Designing a minibinder against UPF0102 protein EQY75_00460

The target is UPF0102 protein EQY75_00460, from Flavobacteriaceae.

Target sequence: MKVQQELGKIGEDMAVEWLRNKGYSIMERNFRFGKAEIDILAEKEGILAVVEVKMRRRGYLGVLADAVSLKQRNRIIRAADHYVLANDLDVEVRFDVILLLHENQKFNLEHLKAAFSHYHQ

Starting binder sequence: MSELDKLIENVREALEEFGKGEIDAVNVKYEVRFIVVDFLEETEGGERFPPELQAMVKKVLNAPDMTPERAQRFFQDFLKLLEEYRRRQQ

Modelled complex:
């Protein structure tokens, strides 16, 4: 059964459209480096947003802070640094989470900018 | 109510809410896709149903980006096809 893959795809498509509507240019989707996969790389006004997308069906409100483990954060940071260097980008990197909550036949989107950072230990 | 009946009613309801302006055309696409995913989960990937219904349902999952007017037509056509399929099974 591929239900979780389809839910993930819905969430990513919605996040891409939301980011585009906010003026971001989508640079990559599902970028892989080592063991890391970055859902979305998007750029706006010299900021590269490294975005993790979370889709929830029943309003998981209390688990967002633990959505990305420290080990995964380190992998994402390394992958983002590699992407910036490999493409000779002059950007500031920001690590975001987009949370999509489906409840009562409606989607609610929260864009949590700077959910973690290089300096966040 | 059967899984097919639930699918039809949920899609009809989503389209009615779109017509009332309670969800916009971009969001009706994602809501109908979500409804289809729920159907597939409840029916073990839709394997209980003939290939015709499986193809109709999976076409929604792979729907391209569309203008609001095209999206409304696309999902109304999907609803009509579901209703016609159900009628043939009765």
């Amino acid at each position: 059964m591929k239900v979780q893959q389809e839910l993930g795809k819905i969430g990513e498509d919605m996040a891409v459209e939301w980011l585009r509507n906010k003026g971001y240019s989508i640079m990559e989707r599902n970028f892989r480096f080592g063991k890391a996969e970055i859902d979305i790389l998007a750029e706006k006004e010299g900021i590269l947003a490294v975005v993790e997308v979370k889709m929830r069906r029943r309003g998981y409100l209390g688990v967002l802070a633990d959505a990305v483990s420290l080990k995964q954060r380190n992998r994402i940071i390394r992958a983002a640094d590699h992407y910036v260097l490999a493409n000779d980008l002059d950007v500031e990197v920001r690590f975001d989470v987009i949370l999509l909550l489906h409840e009562n036949q409606k989607f609610n989107l929260e864009h949590l900018k700077a959910a973690f950072s290089h300096y966040h230990q | 109510m059967s899984e097919l009946d639930k699918l039809i009613e949920n899609v009809r309801e989503a389209l009615e809410e779109f017509g009332k302006g309670e969800i916009d055309a971009v969001n009706v696409k994602y809501e109908v896709r979500f409804i289809v995913v729920d159907f597939l989960e409840e029916t073990e990937g839709g394997e209980r149903f003939p290939p015709e219904l499986q193809a109709m349902v999976k076409k929604v999952l792979n729907a391209p980006d569309m203008t609001p007017e095209r999206a409304q037509r696309f999902f109304q056509d999907f609803l009509k096809l579901l209703e016609e399929y159900r009628r043939r099974q009765q």

All structures and binding outcomes here are computational estimates, and none has been measured.

1. What happens with F34L, when F34 on the binder's second helix rests against the target's L7, R57, H102 and F107? Predicted binding is weaker, and the starting binder remains the parent sequence. The mutant cannot be placed reliably on the target. Leucine is still hydrophobic, but it probably cannot cover the surface that the broad aromatic ring does.

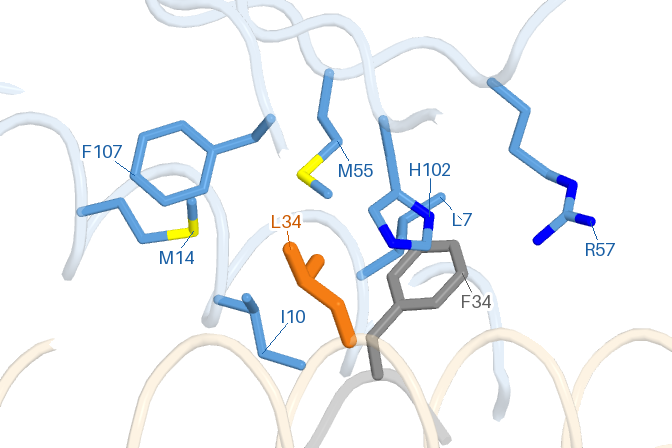
F34L, with the old side chain in gray, the new one in orange, and target residues including L7, R57, H102 and F107 in blue. The close-ups each come from a single predicted structure, whose polar contacts are dashed; the description keeps to bonds found in a majority of the models.

2. The binder's loop residue D65 lies near the target's E17, another negative charge, so what does D65A do? This design comes out behind in the prediction, with no dependable binding arrangement. Removing a repulsion would ordinarily help, so the contacts do not explain the result.

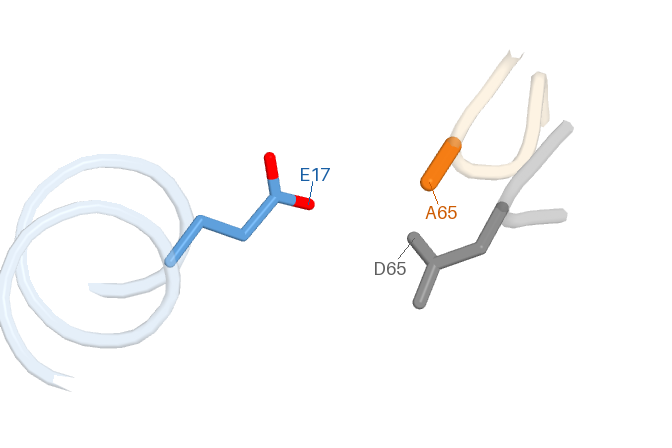
D65A beside the target's E17.

3. How does D38T fare, given that D38 on the binder's second helix forms a salt bridge with the target's R57? Predicted affinity is about the same, and the parent sequence stays. Threonine only grazes R57, and the binder's L61 loses contact with the target's E6. This bridge seems dispensable, perhaps because the binder's E41 also pairs with R57.

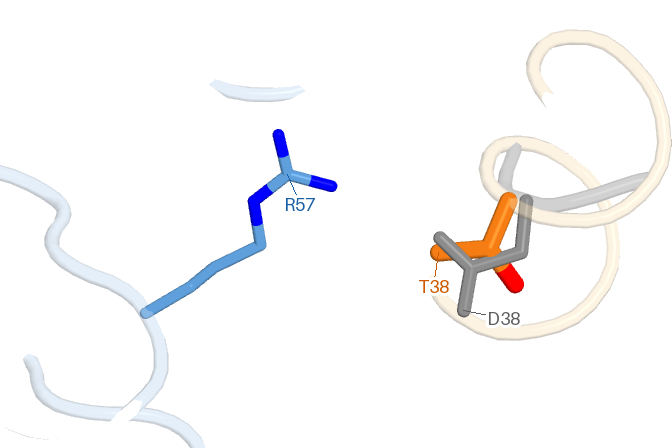
D38T beside the target's R57.

4. Y30, on the binder's second helix, lies against the target's I10, D13, M14, E17 and F107, and hydrogen bonds to E17 and the backbone of D13. What follows from Y30F? The design is a poorer predicted binder, and its position on the target is uncertain. Only the hydroxyl is removed, which suggests that its hydrogen bonds help anchor the ring.

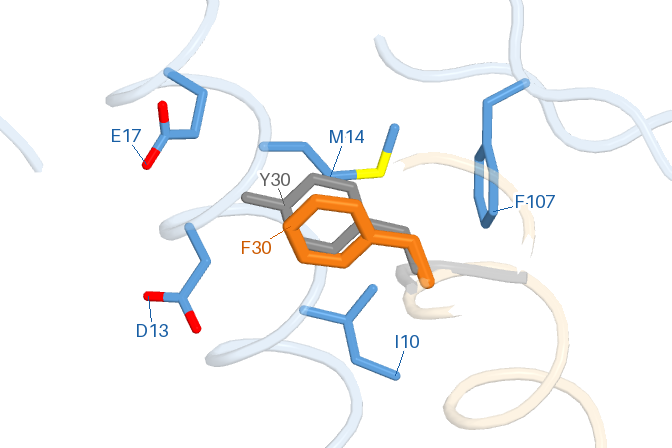
Y30F among the target's I10, D13, M14, E17 and F107.

5. What about R33K/E41G, both on the second helix? The binder's R33 touches the target's I10 and pairs with D13, close to the like charge of K9, while the binder's E41 touches the target's V3 and pairs with R57. Predicted affinity decreases, and no convincing complex emerges. Glycine gives up a salt bridge and tends to loosen helices, but this design alone cannot separate the mutations.

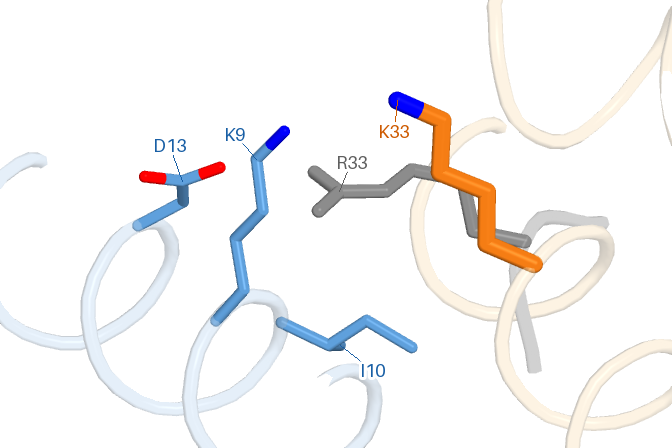
R33K near the target's K9, I10 and D13.

6. E31, also on the binder's second helix, hydrogen bonds to the target's H102 and touches Q105. What does E31D/E41M do, changing both this residue and the glutamate that meets the target's V3 and R57? The pair is expected to reduce affinity, and leaves the binding geometry unresolved. Aspartate may fall short of H102, and methionine cannot form a salt bridge; either could be responsible.

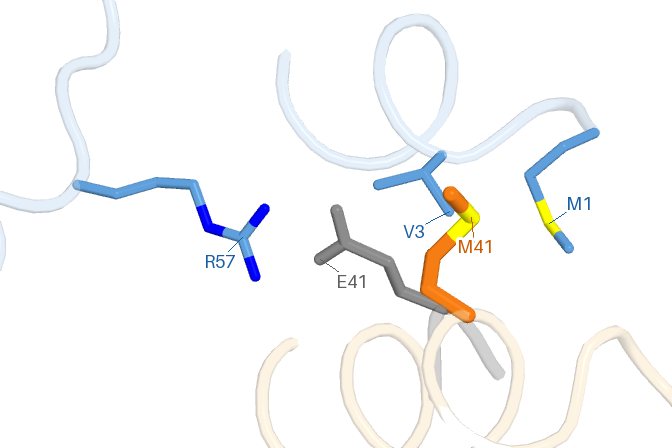
E41M, laid onto the parent sequence's pose, with the target's M1, V3 and R57.

7. How does R33K/E41D do, altering the binder's salt-bridge partners for the target's D13 and R57? It comes out level in the prediction and is not kept. K33 touches I10 but no longer pairs with D13, while D41 holds both the target's V3 and R57. Since design 5 differs only in having glycine at 41, an acidic side chain there appears to be worth keeping.

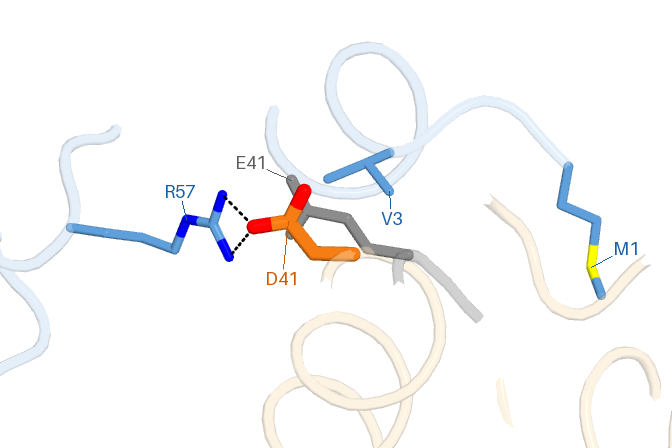
E41D with the target's M1, V3 and R57.

8. What comes of D65N, which neutralizes the binder's loop aspartate near the target's E17 while roughly keeping its shape? Predicted binding is weaker, and the binder has no well-defined placement. With alanine and asparagine both behind, the charge may serve the binder's own loop, though the interface contacts offer no explanation.

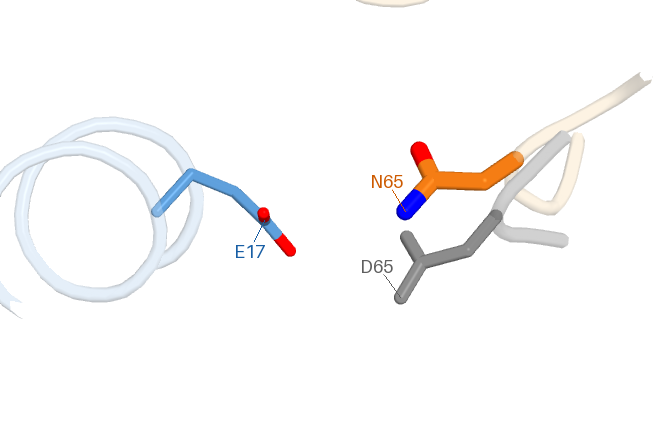
D65N beside the target's E17.

9. Neither the binder's own E17, on its first helix, nor its loop residue I23 makes steady contact with the target, so what does E17R/I23E change? The design is a better predicted binder and becomes the parent sequence. R17 lies against the target's Q105 and hydrogen bonds to its side chain and backbone, while E23 brushes the target's Q105 and K106. Arginine's reach to this loop is a plausible cause, but neither mutation is tested alone.

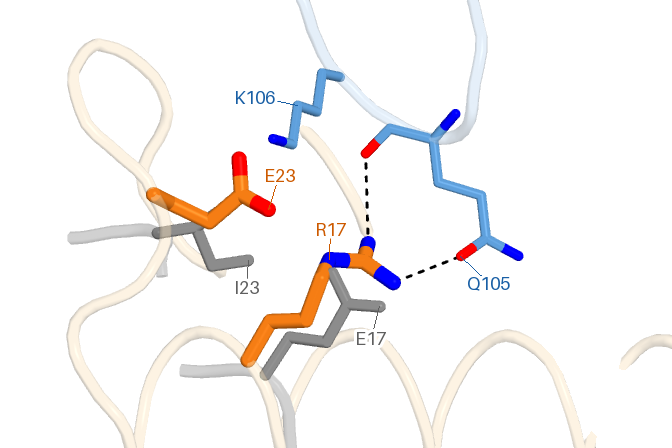
E17R/I23E with the target's Q105 and K106.

10. On the binder's second helix, N27 now grazes the target's E17, while Y30 touches the target's D13 and M14 and hydrogen bonds to E17 and the D13 backbone. Where does N27H/Y30T land? It falls far behind in the prediction, without a trustworthy docked structure. Threonine is probably too short to replace tyrosine's ring and distant hydroxyl, although the histidine may share the blame.

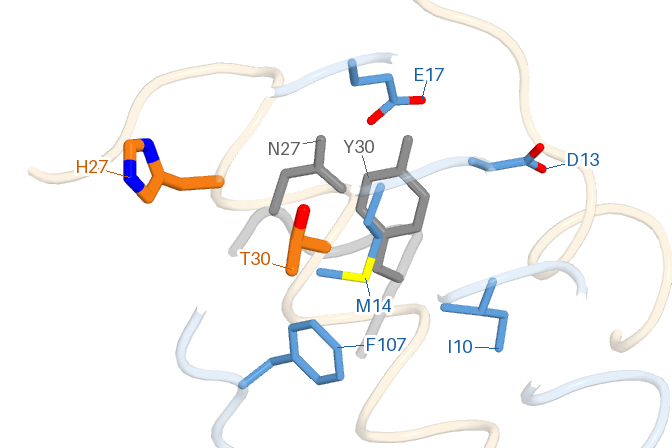
N27H/Y30T with the target's I10, D13, M14, E17 and F107.

11. What is the effect of V26T, where V26 on the binder's second helix sits against the target's F107? Predicted affinity increases, and the mutation is carried forward. T26 makes only glancing contact with the target's E17. A small polar group may suit that charged neighbor, but so faint a contact does not settle the reason.

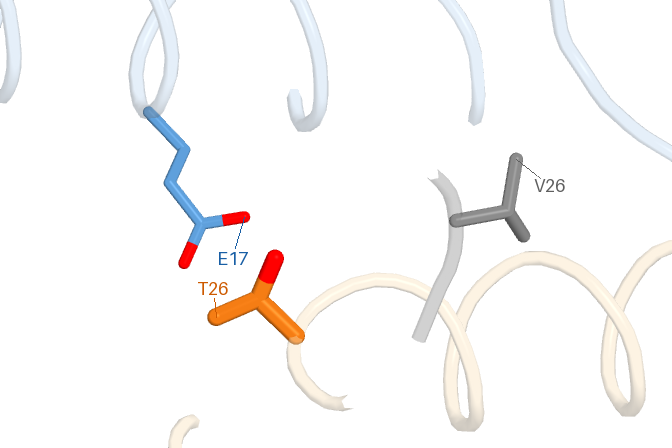
V26T near the target's E17, with the old binder laid onto the new pose.

12. The binder's D38 still pairs with the target's R57, so what happens when D38E lengthens it by one carbon? This mutation is expected to enhance affinity and joins the parent sequence. E38 keeps the salt bridge, while the binder's Y30 loses contact with the target's F107. Because threonine does about as well as aspartate here, the original bridge may add little, with glutamate reaching a more favorable geometry.

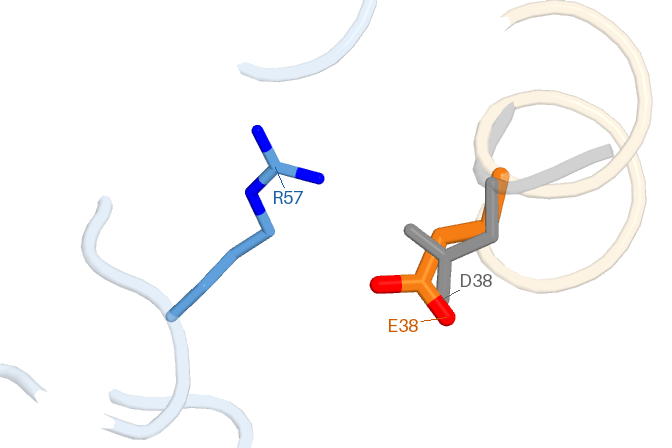
D38E beside the target's R57.

13. How does the prediction respond to E13S, when E13 on the binder's first helix now only skims the target's Q105? Predicted binding is essentially unchanged, and the parent sequence stands. Serine touches Q105 just as lightly, suggesting that this position contributes little.

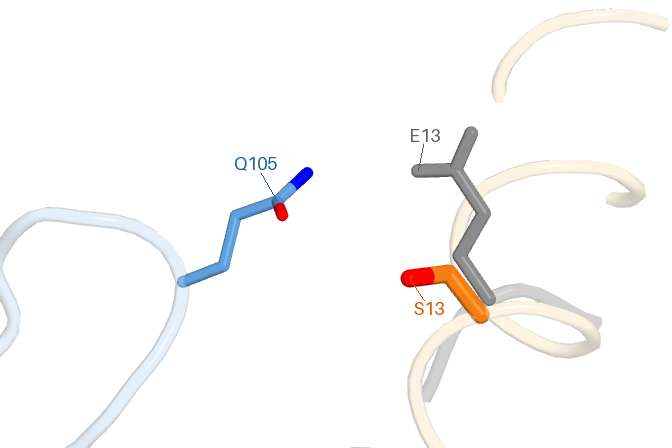
E13S beside the target's Q105.

14. What does F34L do in the current parent sequence, where the binder's F34 contacts the target's M55 as well as L7, R57, H102 and F107? Predicted affinity decreases sharply. L34 meets only the target's H102 and Q105, and the binder's I35 also comes against Q105. The binder's R17 and E31 lose their hydrogen bonds to the Q105 backbone and H102 respectively, and its Y30 leaves the target's I10. The phenylalanine ring seems to keep the wider interface aligned.

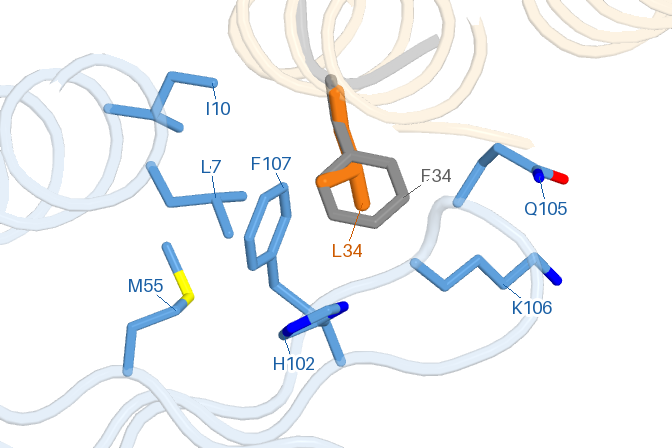
F34L with target residues including L7, M55, H102, Q105 and F107.

15. V37, on the binder's second helix, nestles against the target's M1, E6 and L7. What results from V37K? The design is a far poorer predicted binder, and no reliable complex is found. Although lysine could in principle pair with E6, its long, charged side chain probably fits badly in a snug spot beside M1 and L7.

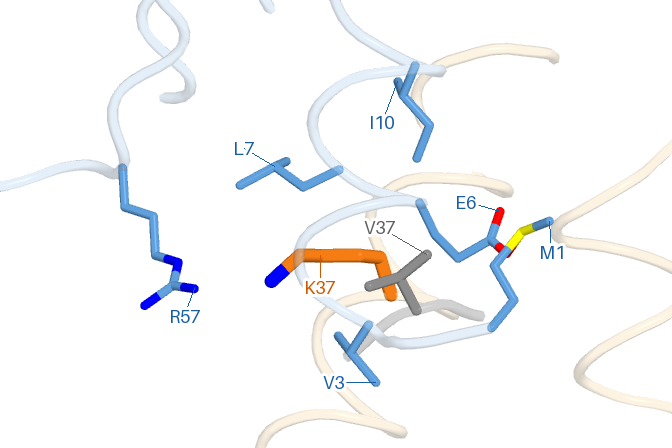
V37K with target residues including M1, V3, E6 and L7.

16. What about E13S/V28L, when the binder's E13 skims the target's Q105 and V28, on the binder's second helix, has no steady target contact? The design comes out ahead in the prediction, and both mutations are kept. S13 still skims Q105 and L28 has no lasting target contact, but the binder's E23, K29 and Y30 gain contacts with the target's K106, E17 and F107 respectively. Since E13S alone makes little difference, V28L likely matters, alone or together with it, perhaps by adjusting how the binder's helices pack.

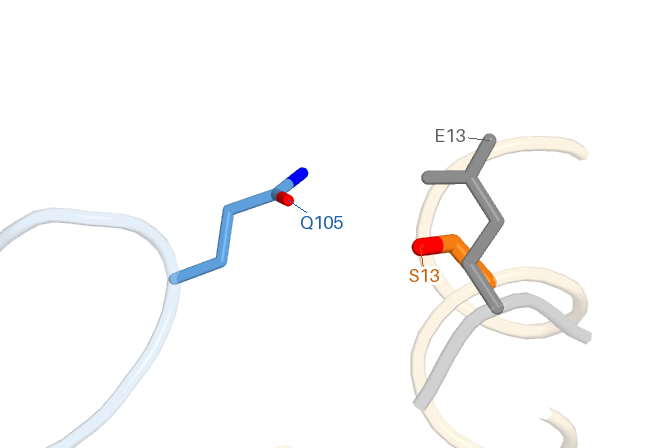
E13S near the target's Q105.

The best design overall is design 16, which carries E13S/E17R/I23E/V26T/V28L/D38E. Its predicted binding is far stronger than that of the starting binder, and its interface is modelled with confidence.

Final binder sequence: MSELDKLIENVRSALERFGKGEEDATNLKYEVRFIVVEFLEETEGGERFPPELQAMVKKVLNAPDMTPERAQRFFQDFLKLLEEYRRRQQ

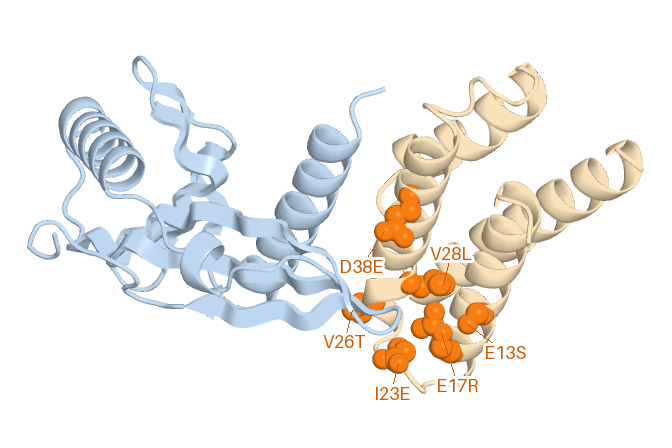
The whole final complex, with the target in pale blue, the binder in pale orange and the side chains that differ from the start as orange spheres.

What, then, does this target want from a binder? The predictions favor an interface carried by the binder's second helix. They call for tyrosine at 30, to cover the target's I10, M14 and F107 and hydrogen bond to its E17; phenylalanine at 34, against the target's L7, R57, H102 and F107; and a compact hydrophobic residue such as valine at 37, beside the target's V3 and L7.

Around this core, they favor acidic side chains facing the target's R57: glutamate at 38, and glutamate or possibly aspartate at 41. The binder's K29, E31 and R33 meet the target's E17, H102 and D13 respectively, though none is tested alone and lysine appears tolerable at 33. At the margins, the favored binder has R17 and E23 together, facing the target's Q105 and K106, along with threonine at 26 and leucine at 28.

The predictions argue against shrinking the binder's F34 to leucine, removing the Y30 hydroxyl, putting lysine at 37 or neutralizing D65, and probably against giving up the acid at 41.